The nanobody covers a surface where helices meet β-strands on its target, a polymerase nucleotidyl transferase domain-containing protein. This surface mixes hydrophobic and charged side chains and includes the strand at the end of the target chain.

Target sequence: MSRKNIEAEIRYITRQLIEKYSPERVILFGSAVRGDFGPDSDLDFLIIKKKTPRRRIDRMHELRDLIDYHVATDFLIYRPDEFEKRIRMGDPFLKIVLQEGKVLYG

Starting nanobody: EVQLVESGGGLVQPGGSLRLSCAASGFRIFLDTMYWVRQAPGKGLEWVSEISNVGGTTKYPDSVKGRFTISRDNAKNTLYLQMNSLRPEDTAVYYCAKISYNYGLGPTMYRGQGTLVTVSS

Predicted starting complex, target first:
């Protein structure tokens, strides 16, 4: 997939998130941000959302029912307090996402 | 609604100290790099300090380095600026700020109403 097509897909997903899901924050991370996105790469979004189901699987189902996308995409969905707690406890992965991720909304 | 409310300004003599506070509501500051900026009478905005959301990394211009200290208390959702060894040229309205993003529109600075700091004999 060309860089132009990937950027269009990111814009398409992000607009739907803003309009249909109403998150507090949308962060793009992973290979799409590092510039090494390849044929077997997924788009990776971290989303902060105040009102979301308790179980992670229910969050994924809710989101996938609302938005449409054409590239393999992973969504990591946290409530603000959950994300803050994980960062405070020293989660190295989430720290990298905050340091290196691209804030698209919020 | 996103709000930033600065306080702690006032009149102080040269060499004095002040501690500014910024209470945030409508969002959690731990998600954001936070800034202090100031505007002296008849001048544009000047960046004064910056603190990262997670690493505690702080940055200062040479004009205030060593005299000003930015800090945050994420539990209280509050940003601080400790100002020591104040000089008359530090006289300004001080604002706390954050950058918000909307894909396709570029970054936007949010700031509060400001708090006036006057350094005068």
């Amino acid at each position: 997939m060309s860089r132009k097509n990937i950027e269009a897909e990111i814009r398409y997903i992000t607009r739907q998130l803003i309009e249909k899901y109403s998150p507090e924050r949308v962060i793009l991370f992973g290979s799409a941000v590092r510039g090494d996105f390849g044929p077997d790469s997924d788009l990776d979004f971290l989303i902060i959302k105040k009102k979301t189901p308790r179980r992670r699987i229910d969050r994924m189902h809710e989101l996938r029912d609302l938005i449409d996308y054409h590239v393999a995409t992973d969504f990591l969905i946290y409530r603000p307090d959950e994300f803050e707690k994980r960062i405070r406890m020293g989660d190295p992965f989430l720290k990298i996402v905050l340091q290196e991720g691209k804030v698209l909304y919020g | 609604e996103v709000q930033l409310v600065e306080s702690g300004g006032g009149l102080v003599q040269p060499g004095g100290s002040l501690r500014l506070s910024c209470a945030a509501s409508g969002f959690r500051i731990f998600l954001d790099t936070m800034y202090w900026v100031r505007q002296a009478p008849g001048k544009g905005l000047e960046w004064v300090s910056e603190i990262s959301n997670v690493g505690g990394t702080t940055k200062y211009p040479d004009s205030v380095k060593g005299r000003f200290t930015i800090s945050r208390d994420n539990a209280k959702n509050t940003l601080y600026l400790q100002m020591n060894s104040l000089r008359p040229e530090d006289t300004a309205v001080y604002y706390c700020a954050k950058i918000s993003y909307n894909y396709g529109l570029g970054p936007t600075m949010y700031r509060g109403q400001g708090t006036l700091v006057t350094v005068s004999s």

Residues are numbered sequentially along each chain, not by an antibody convention. All structures, and every shift in binding described here, come from computation and have not been checked by experiment.

In the starting binder, the first baseline, CDR1 residues R28 and D32 form salt bridges with target E84 and R25, respectively, while F30 and L31 lie against target F83. CDR2 meets target L98. In CDR3, Y101 and Y103 make main-chain hydrogen bonds with target G106 and L104.

The first design changes I to T at position 99, in CDR3, and predicted affinity is about the same. Binder I99 only grazes target G106, and threonine makes no lasting contact, so there seems little to lose. The baseline stands.

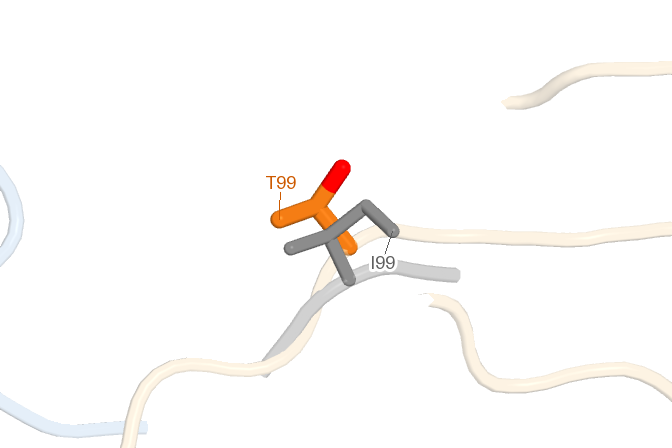
I to T at position 99, with the old side chain gray and the new one orange; target residues, blue in close-ups, are too distant to appear here. Only one of the repeated predictions is pictured each time, with dashes for its possible hydrogen bonds; the text follows the consensus of the predictions, so the two can differ.

L to M at position 31, in CDR1, is favored by the calculation. Methionine keeps leucine's backbone hydrogen bond to target R25 and its packing against R25 and F83, and also reaches target L98, plausibly because it is longer and more flexible. Nearby, binder F30 gains contact with target I87 and L98, and binder R28 settles against target E84. This design becomes the baseline.

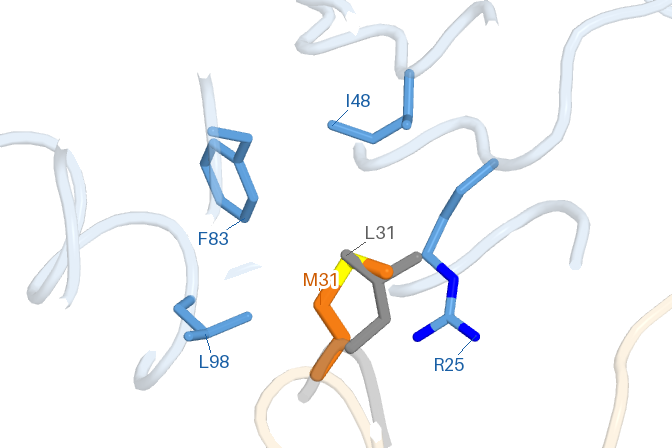
L to M at position 31, with target R25, I48, F83 and L98.

With D to L at position 32, predicted affinity is far lower. Leucine cannot replace the aspartate's salt bridge to target R25, and the binder can no longer be placed reliably. The charge pair probably helps anchor CDR1, and binder D32 stays.

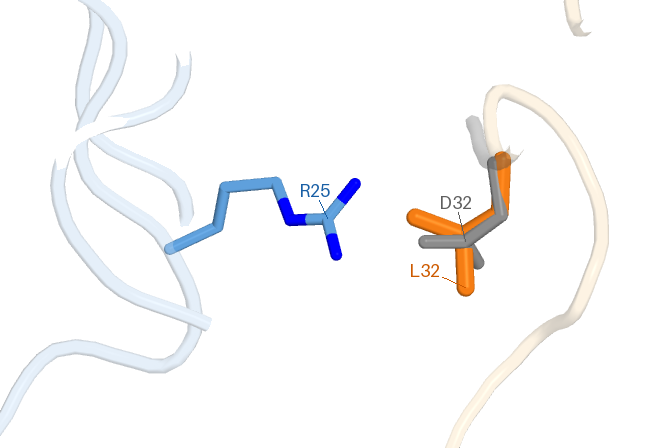
D to L at position 32, with target R25.

V to T at position 54, in CDR2, comes out behind in the prediction and is dropped. Valine rests against target Q99, whereas threonine holds no stable contact. The two are similar in size, which suggests that trading a methyl group for a hydroxyl is the cost.

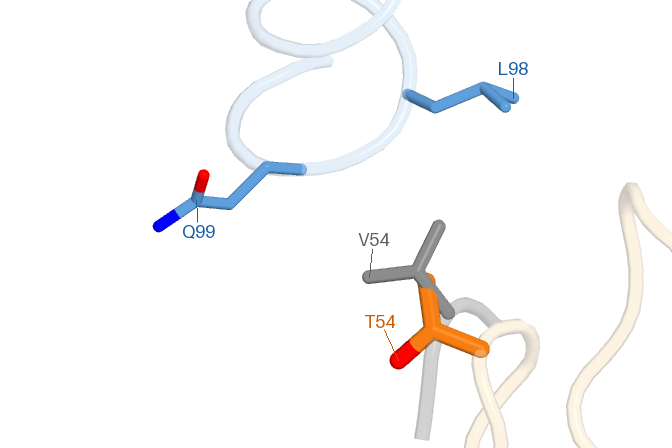
V to T at position 54, with target L98 and Q99.

N to Y at position 102, in CDR3, leaves the prediction essentially level. Asparagine lies against target Y105, but the larger tyrosine only brushes it, so the ring appears to find no useful surface. The baseline is unchanged.

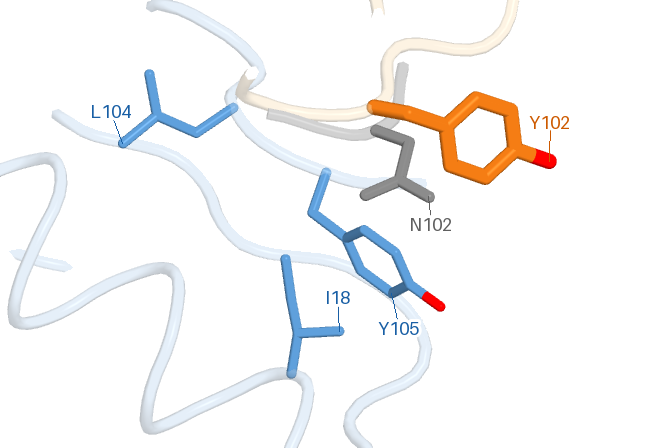
N to Y at position 102, with target I18, L104 and Y105.

M to K at position 31 is strongly disfavored by the calculation. Methionine fits against target R25, F83 and L98, while the lysine design yields no dependable binding geometry. Lysine is also long and flexible, but its positive charge would probably sit poorly between an arginine and hydrophobic side chains.

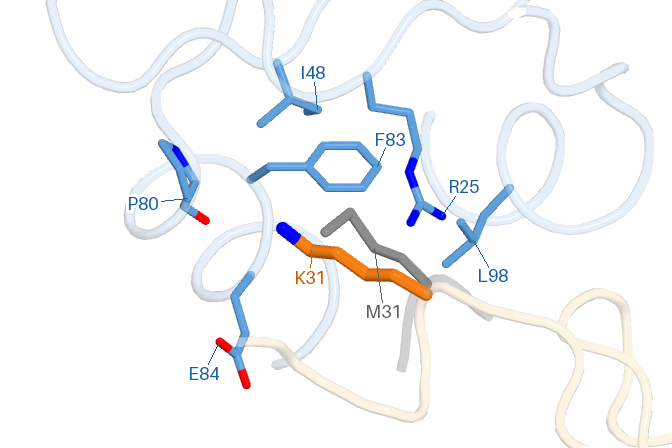
M to K at position 31, overlaid on the baseline pose, with target R25, I48, P80, F83, E84 and L98.

Y to D at position 103, in CDR3, falls far behind in the prediction. Tyrosine contacts target R11, T14 and L104, besides its main-chain bond to L104; with aspartate, the binder's placement is uncertain. A short, charged side chain presumably cannot replace the ring's broad packing surface.

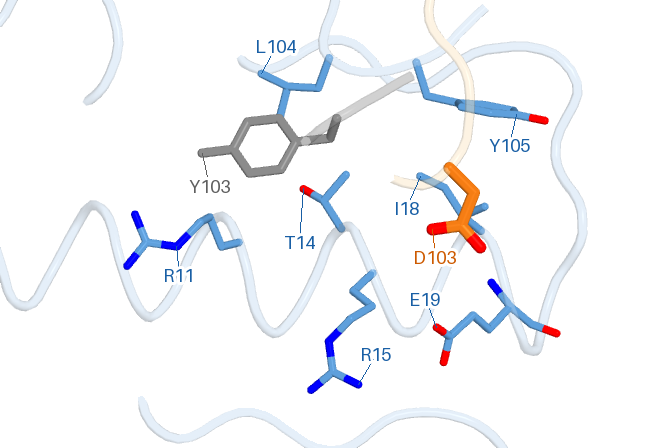
Y to D at position 103, overlaid on the baseline pose, with target residues including R11, T14 and L104.

Predicted affinity is higher with N to P at position 102. Proline gives up the asparagine's contact with target Y105 and makes no persistent one itself, but other residues adjust. Binder Y101 now meets target Y105, binder Y103 moves from target R11 and T14 to I18, and binder V54 gains target L98. Proline restricts the backbone and may shape the loop to suit the flanking tyrosines. It joins M31 in the baseline.

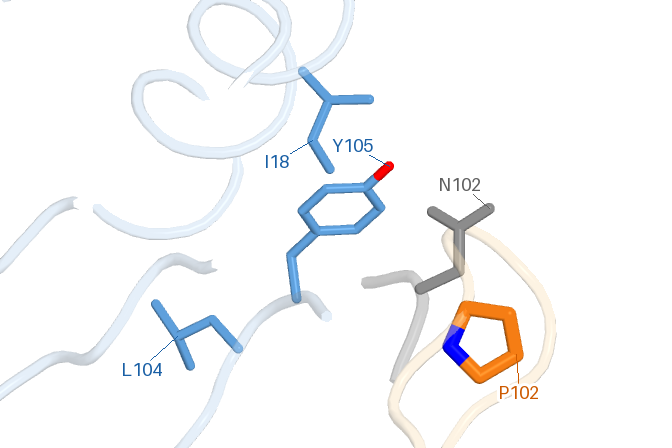
N to P at position 102, with target I18, L104 and Y105.

The calculation strongly disfavors F to T at position 30, in CDR1. Phenylalanine spans F83, E84 and I87 on a target helix, and the threonine design has no reliably modelled complex. A small polar residue is probably unable to cover this largely hydrophobic patch.

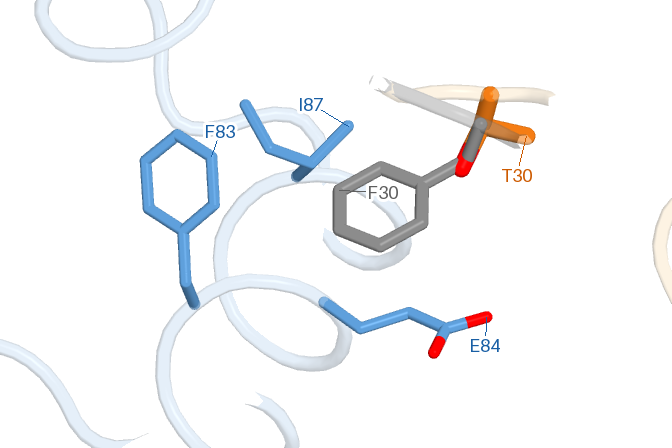
F to T at position 30, overlaid on the baseline pose, with target F83, E84 and I87.

V to T at position 54, now in the baseline carrying P102, again gives lower predicted affinity. Valine here touches target K95, L98 and Q99, while threonine merely skims Q99. This supports a preference for nonpolar surface at the position.

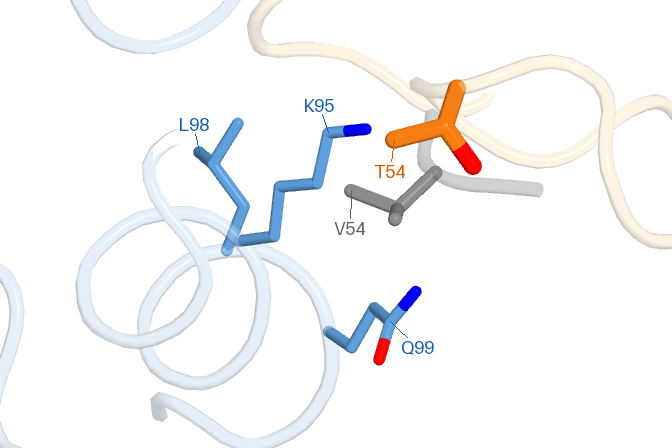
V to T at position 54, with target K95, L98 and Q99.

For Y to E at position 103, predicted affinity is much lower. The tyrosine now lies against target I18 and Y105, and glutamate leaves the binder without a well-defined position. Although longer than aspartate, it fares similarly, suggesting that the lost ring, the added charge or both matter more than reach.

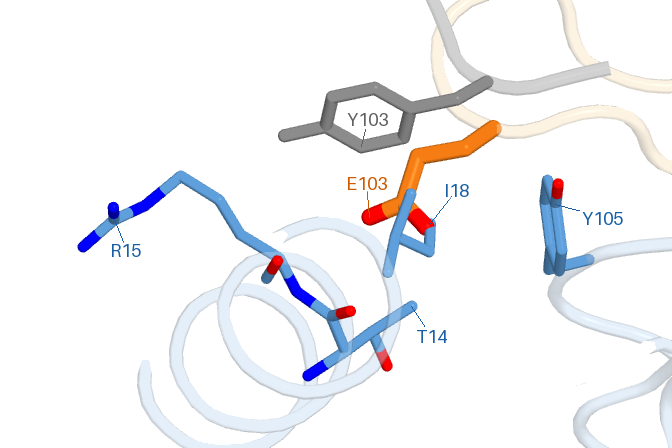
Y to E at position 103, overlaid on the baseline pose, with target T14, R15, I18 and Y105.

V to F at position 54 comes out far ahead in the prediction. Phenylalanine retains valine's contacts with target K95, L98 and Q99 and extends to I87. The added hydrophobic coverage apparently outweighs the loss of a hydrogen bond from binder N53 to the backbone of target L98. The baseline now carries M31, F54 and P102.

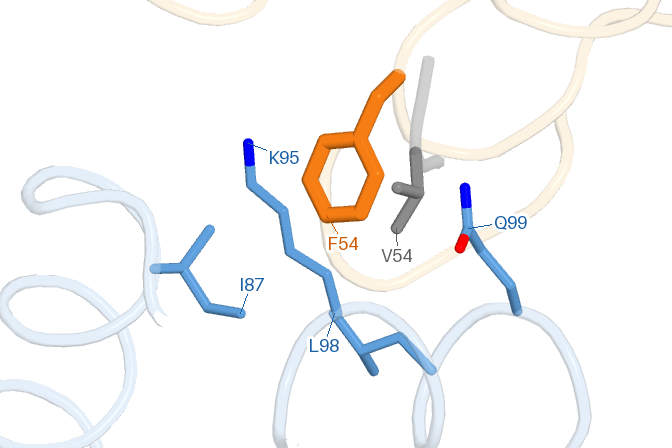
V to F at position 54, with target I87, K95, L98 and Q99.

M to F at position 31 is heavily disfavored by the calculation. The backbone hydrogen bond to target R25 and the contact with F83 survive, but the ring leans on target I48 and P80 instead of R25 and L98. Binder R28 also loses its packing against target E84. The rigid ring seems unable to follow methionine's path.

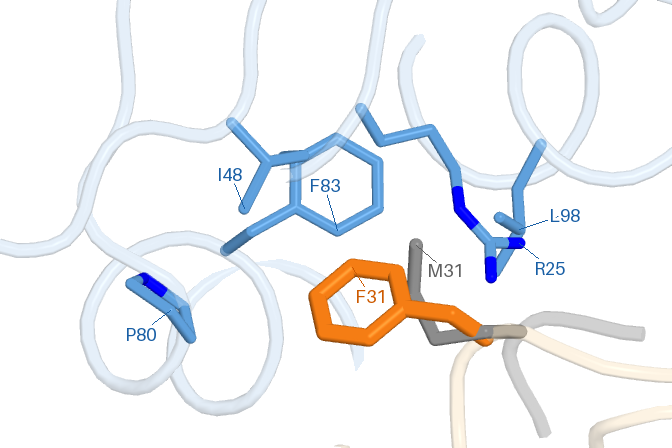
M to F at position 31, with target R25, I48, P80, F83 and L98.

The mutation M to V at position 31 gives far lower predicted affinity. Valine preserves the interactions with target R25 but loses target F83 and L98, probably because it is too short. Binder F54 also comes away from target Q99.

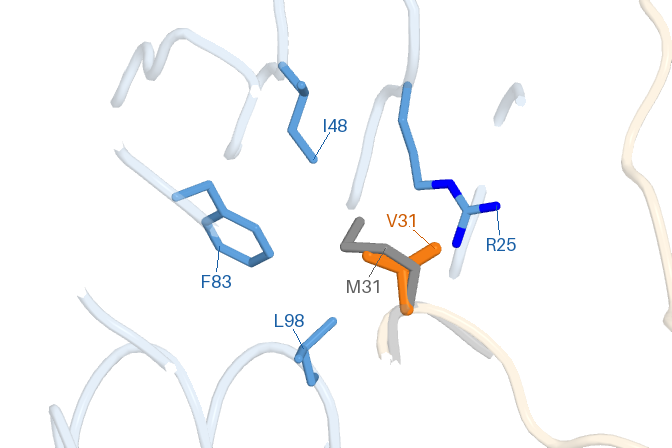
M to V at position 31, with target R25, I48, F83 and L98.

N to P at position 53, in CDR2, ends up far behind in the prediction. Asparagine only lightly touches target L98 and Q99, and proline has no sustained contact, so the contacts do not explain so large an effect. Proline may distort the loop that presents binder F54.

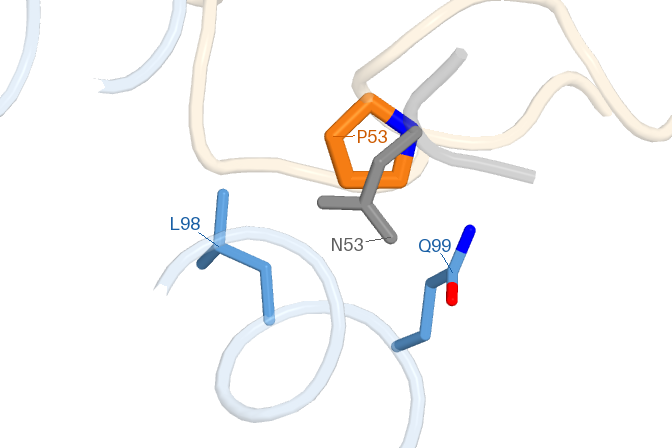
N to P at position 53, with target L98 and Q99.

M to L at position 31, which restores the starting residue, is strongly disfavored by the calculation. Leucine keeps the backbone hydrogen bond to target R25 and the contact with F83, but no longer packs against target R25 or L98. Methionine's reach appears to matter in this background too.

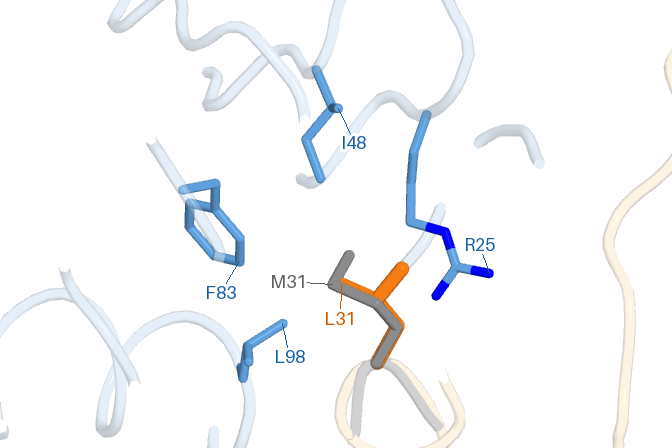
M to L at position 31, with target R25, I48, F83 and L98.

The best design combines L to M at position 31, V to F at position 54 and N to P at position 102. Its predicted affinity is far higher than that of the start, and its interface is modelled with confidence.

Its sequence: EVQLVESGGGLVQPGGSLRLSCAASGFRIFMDTMYWVRQAPGKGLEWVSEISNFGGTTKYPDSVKGRFTISRDNAKNTLYLQMNSLRPEDTAVYYCAKISYPYGLGPTMYRGQGTLVTVSS

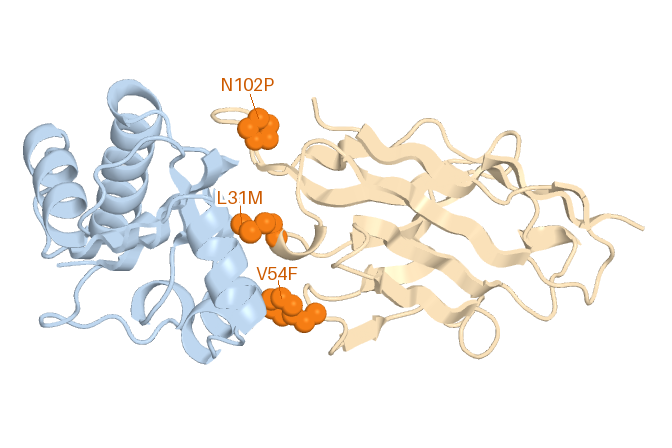
The whole final complex, with the target pale blue, the binder pale orange and the side chains that differ from the start as orange spheres.

Against this target, the predictions favor a binder that covers the hydrophobic patch of target F83, I87 and L98 with aromatic rings at positions 30 and 54 and methionine at 31. Position 31 appears to need a long, flexible, uncharged side chain, since branched, aromatic and positively charged alternatives all fall behind. Beside the patch, the predictions favor aspartate at 32 opposite target R25; binder R28 pairs with target E84, although no design tests it.

In CDR3, the favored arrangement has tyrosine at 103 against target R15, I18 and Y105, proline at 102, probably for loop shape, and the untested Y101 along the target's terminal strand. Binder position 99 tolerates threonine. The predictions argue against threonine at 30 or 54, losing the charge at 32, acidic residues at 103 and proline at 53.